User: What surface does this nanobody cover on its target, the ribosome-associated translation inhibitor RaiA from the Parcubacteria group?

Target: MNINIKATNIELTPQIKDYVNEKISCLDRYFNNIIEARVEIGVDSKHHQKGEIFFCEANIKVPGKILRIRKGAKKLLKAIDKTKDHGKVVLRRHKEKIQGRPSKENQKAEERMEEIENEE

Starting nanobody: QVQLQESGGGLVQAGGSLRLSCAASGRTSSIFAMGWFRKAPGKEREFVAAINLSNDRTYYADSVKGRFAFSRDNAKNTVYLQMNSLKPEDTAVYYCVATMLKIRRPGRPNWYHYWGQGTQVTVSS

Advisor: Its CDR1 and CDR3 loops cover parts of two target helices and the neighboring loops and strands. The structures are model-generated, and every binding effect is predicted from them rather than measured. Numbering runs sequentially along each chain, without an antibody scheme.

User: What does L101I/H113D do in the binder's CDR3?

Advisor: L101 rests against target F54, and H113 against target L77. The candidate is a far poorer predicted binder than the start. It has no reliable pose, and neither edit can be blamed alone.

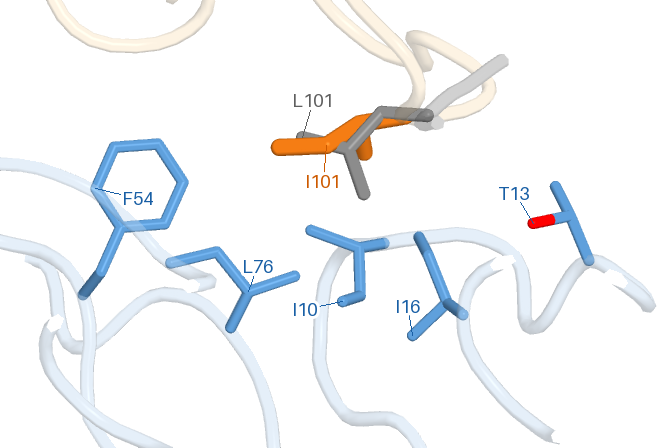
L101I near target I10, I16, F54 and L76, with the old side chain gray, the new one orange and target residues blue. Each close-up shows one of several predicted models, with close polar atoms joined by dashes; the text follows the consensus of the predictions, so the two can differ.

User: What about K102E?

Advisor: K102 forms a salt bridge with target E11. The edit is predicted to be severely damaging. No dependable pose emerges, plausibly because an attraction becomes a repulsion.

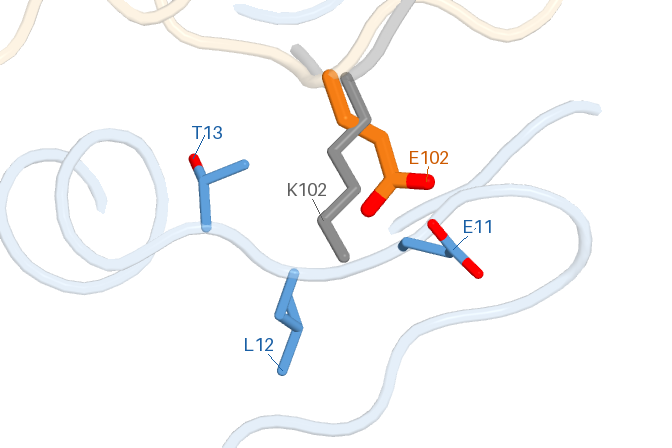
K102E laid onto the earlier pose, beside target E11 and T13.

User: And S30Y/H113D?

Advisor: S30, in CDR1, grazes target Q15, while H113 meets target L77. This candidate greatly outperforms the start in silico and becomes the current lead. Y30 lies against target D18 and Y19 and hydrogen-bonds to E22. D113 stays against target L77 and bonds to its backbone. Binder L101 also gains target I10 and L76, though binder S29 loses a backbone bond to target Q15. Broader packing and the new bonds probably help, but the edits' shares are unresolved.

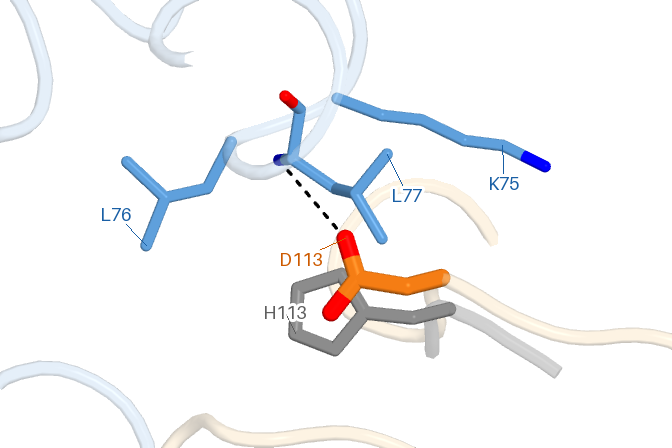
H113D beside target K75, L76 and L77.

User: How does S29K/Y114H fare?

Advisor: S29 skims target Q15, and Y114 leans on target L77. The pair is computed to be favorable and joins the current lead. K29 only brushes target Q15 and E22, H114 hardly reaches target L77, and binder W111 loses some contacts, so the interface does not explain the gain.

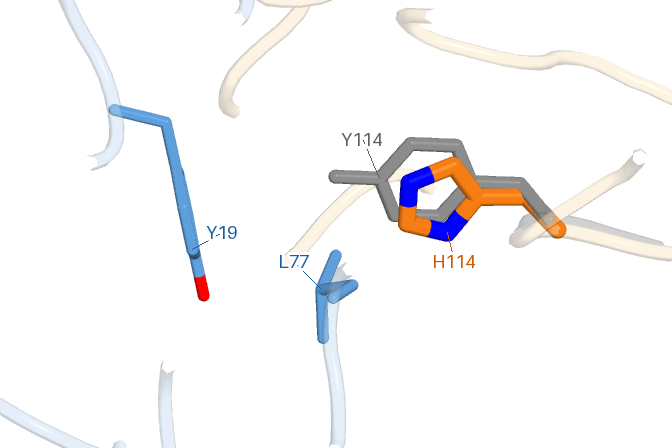
Y114H near target Y19 and L77.

User: What happens with I31R/R108G?

Advisor: I31 lightly touches target Q15, and R108 pairs with target E52. The candidate underperforms the current lead in silico. R31 makes a backbone hydrogen bond to target Q15, but G108 gives up the salt bridge. Glycine may loosen the loop, or arginine may suit position 31 poorly.

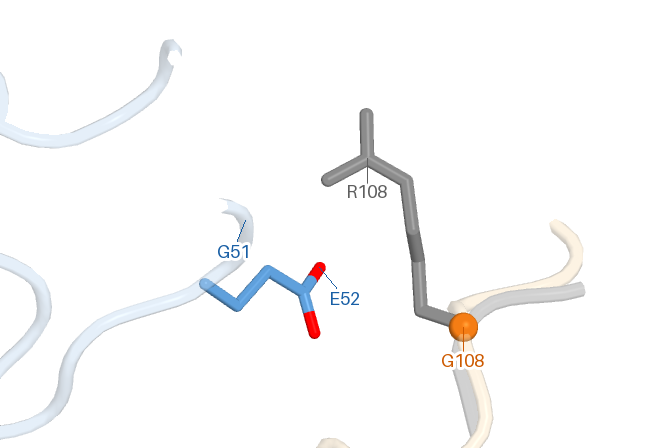
R108G beside target G51 and E52.

User: And Y30R/R105S?

Advisor: Y30 covers target D18, Y19 and E22, and R105 forms a salt bridge with target E52. Together the edits are computed to be unfavorable. R30 forms salt bridges with target D18 and E22, while S105 has no lasting contact. The new charge pairs apparently fail to repay what is lost.

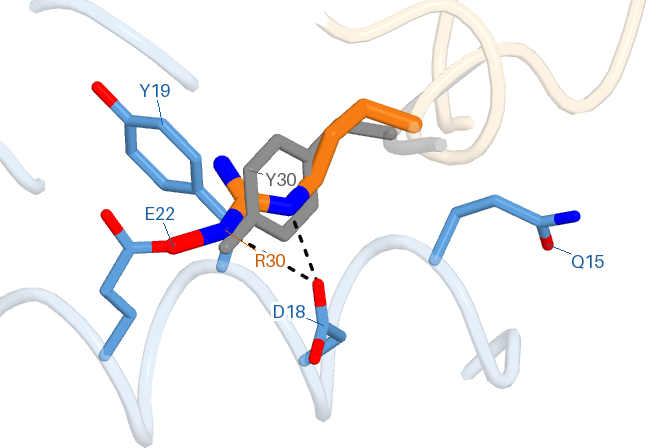
Y30R among target Q15, D18, Y19 and E22.

User: What does Y30N do?

Advisor: It replaces the ring lying along target D18, Y19 and E22. The result is a poorer predicted binder. N30 only grazes target Q15 and Y19, and binder R105 and R108 lose their bridges to target E52. Asparagine is probably too small to span this helix face.

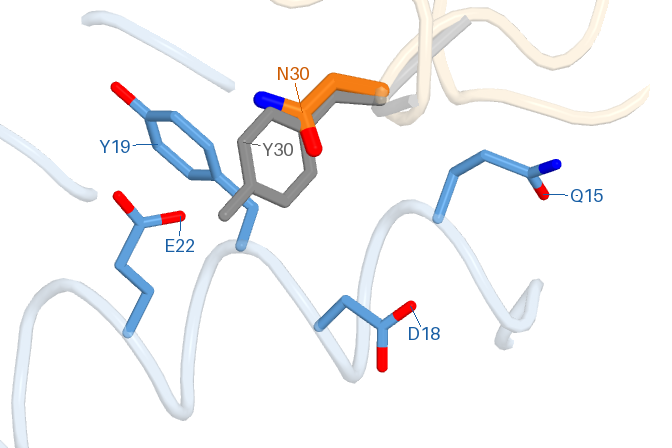
Y30N among target Q15, D18, Y19 and E22.

User: And Y30R alone?

Advisor: The tyrosine's packing and its hydrogen bond to target E22 are again at stake. This edit is predicted to be damaging, although R30 touches target Y19 and bridges to D18 and E22. A rigid ring with a hydroxyl seems to fit better than a flexible, complementary charge.

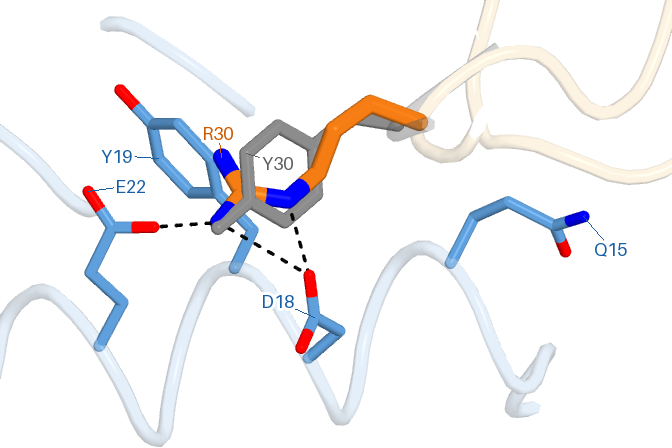
Y30R beside target D18, Y19 and E22.

User: How about K29S/Y30S?

Advisor: K29 brushes target Q15 and E22, while Y30 sits on the same helix. Restoring both serines gives a far poorer predicted binder. Each merely skims target Q15. Losing the ring is a likely contributor, given the other edits at position 30, though K29S may add to the cost.

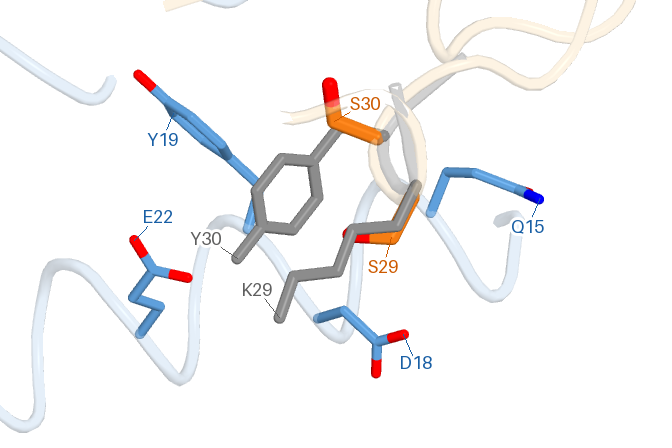
K29S/Y30S near target Q15, D18, Y19 and E22.

User: What about L101K?

Advisor: L101 nestles among target I10, I16, F54 and L76. Lysine here is computed to be highly unfavorable, and no trustworthy pose results. The likely reason is the cost of burying a charge in a hydrophobic pocket.

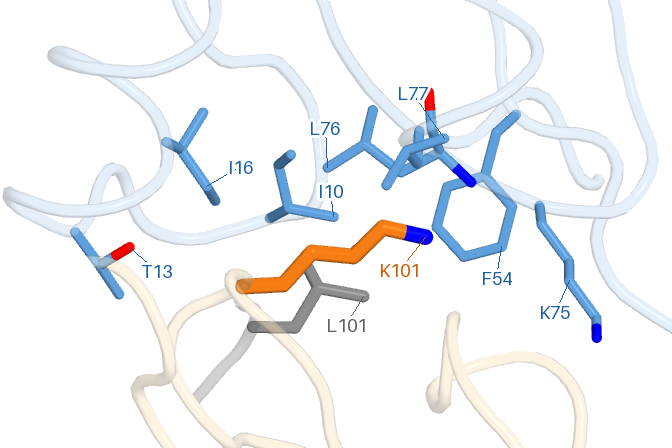
L101K laid onto the earlier pose, among target I10, I16, F54 and L76.

User: What does D113N change?

Advisor: D113 touches target L77 and hydrogen-bonds to its backbone. In silico, the candidate underperforms. N113 keeps the packing but loses the bond, perhaps because a neutral amide is a weaker acceptor than a carboxylate. Binder W111 regains target I10 and V43 without making up the difference.

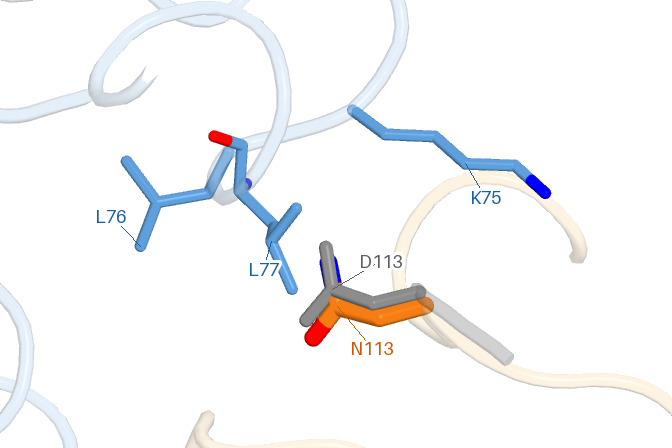
D113N beside target K75, L76 and L77.

User: And F32N/D113Y?

Advisor: F32 rests on target T13 and Q15, and D113 bonds to the backbone of target L77. The pair is predicted to be very damaging. With no reliable pose, lost aromatic packing at 32 and crowding or a lost bond at 113 remain only possibilities.

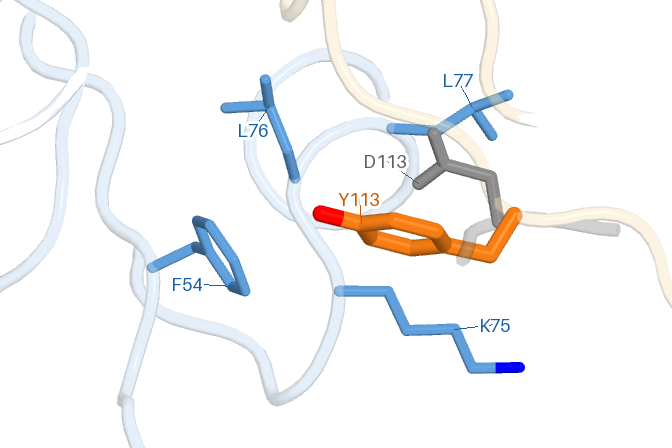
D113Y laid onto the earlier pose, near target F54, K75, L76 and L77.

User: How does R108F fare?

Advisor: R108 forms a salt bridge with target E52. The edit is predicted to be advantageous and enters the current lead. F108 settles against target I53, and binder R105 also lets go of target E52. Nonpolar packing may be worth more here than those bridges, and glycine offers no such replacement.

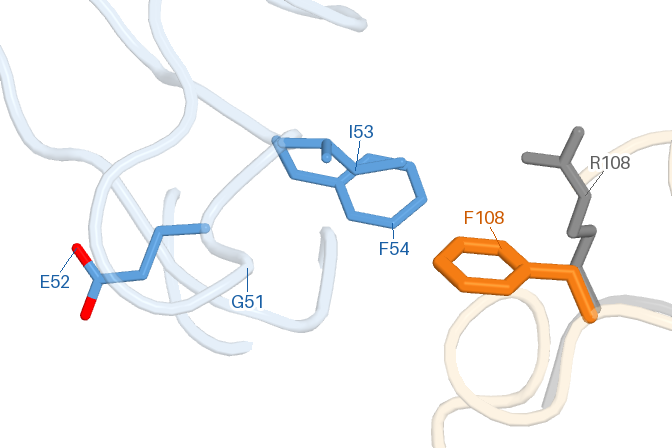
R108F beside target E52, I53 and F54.

User: What about N110W/D113M?

Advisor: N110 lies against target K74 and K75, and D113 holds the backbone of target L77. This candidate heavily underperforms in silico and cannot be placed with confidence. Tryptophan may be too bulky, and methionine is unlikely to replace aspartate's hydrogen bond, but the effects are not separated.

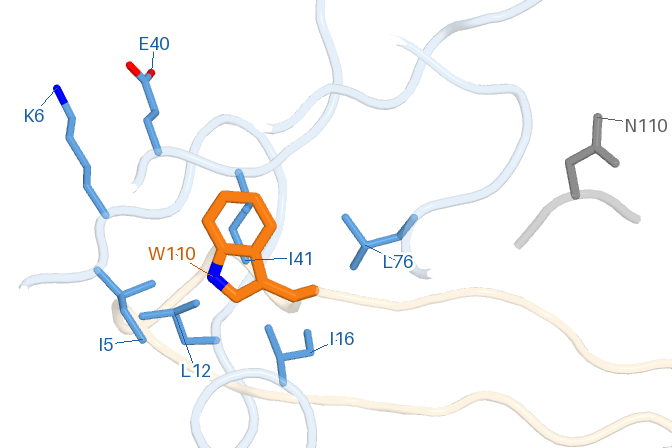
N110W laid onto the earlier pose, with target residues including L12, I16 and L76.

User: And R27I/K29S?

Advisor: R27 pairs with target E22, and K29 grazes target Q15 and E22. The combination is computed to be unfavorable, so the current lead stands. I27 makes no stable contact, S29 skims target Q15, and binder L101 loses target I16. The missing salt bridge is a plausible cause, though neither edit appears alone.

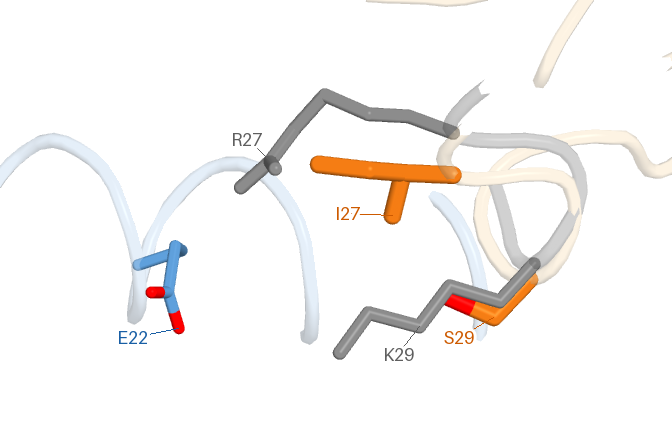
R27I/K29S near target E22.

User: Which design comes out best, and what does this target want?

Advisor: The best carries S29K/S30Y/R108F/H113D/Y114H. It is a far better predicted binder than the start, with a confidently modelled interface.

Final nanobody: QVQLQESGGGLVQAGGSLRLSCAASGRTKYIFAMGWFRKAPGKEREFVAAINLSNDRTYYADSVKGRFAFSRDNAKNTVYLQMNSLKPEDTAVYYCVATMLKIRRPGFPNWYDHWGQGTQVTVSS

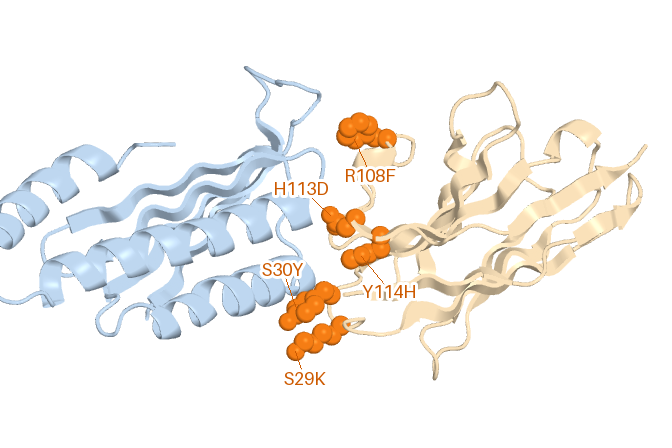
The whole final complex, with the target pale blue, the binder pale orange and side chains that differ from the start as orange spheres.

The predictions favor a hydrophobic center in CDR3. Binder L101 fills the pocket of target I10, I16, F54 and L76, and F108 adds a ring against target I53. Binder M100 covers target I16, Y19, L76 and L77, and W111 meets target F54, though neither is tested by an edit.

Around that center, they favor tyrosine at binder position 30 along target D18, Y19 and E22, aspartate at 113 for the backbone of target L77, and a positive side chain at 102 facing target E11. Binder R27, F32 and N110 look worth keeping, on the weaker evidence of paired edits.

They disfavor lysine in the pocket at binder position 101, an acid at 102, small polar residues or arginine at 30, and even the closely related amide at 113. Extra salt bridges alone are a poor guide to predicted binding here: at both 30 and 108, an aromatic ring outperforms a charge-paired arginine in silico.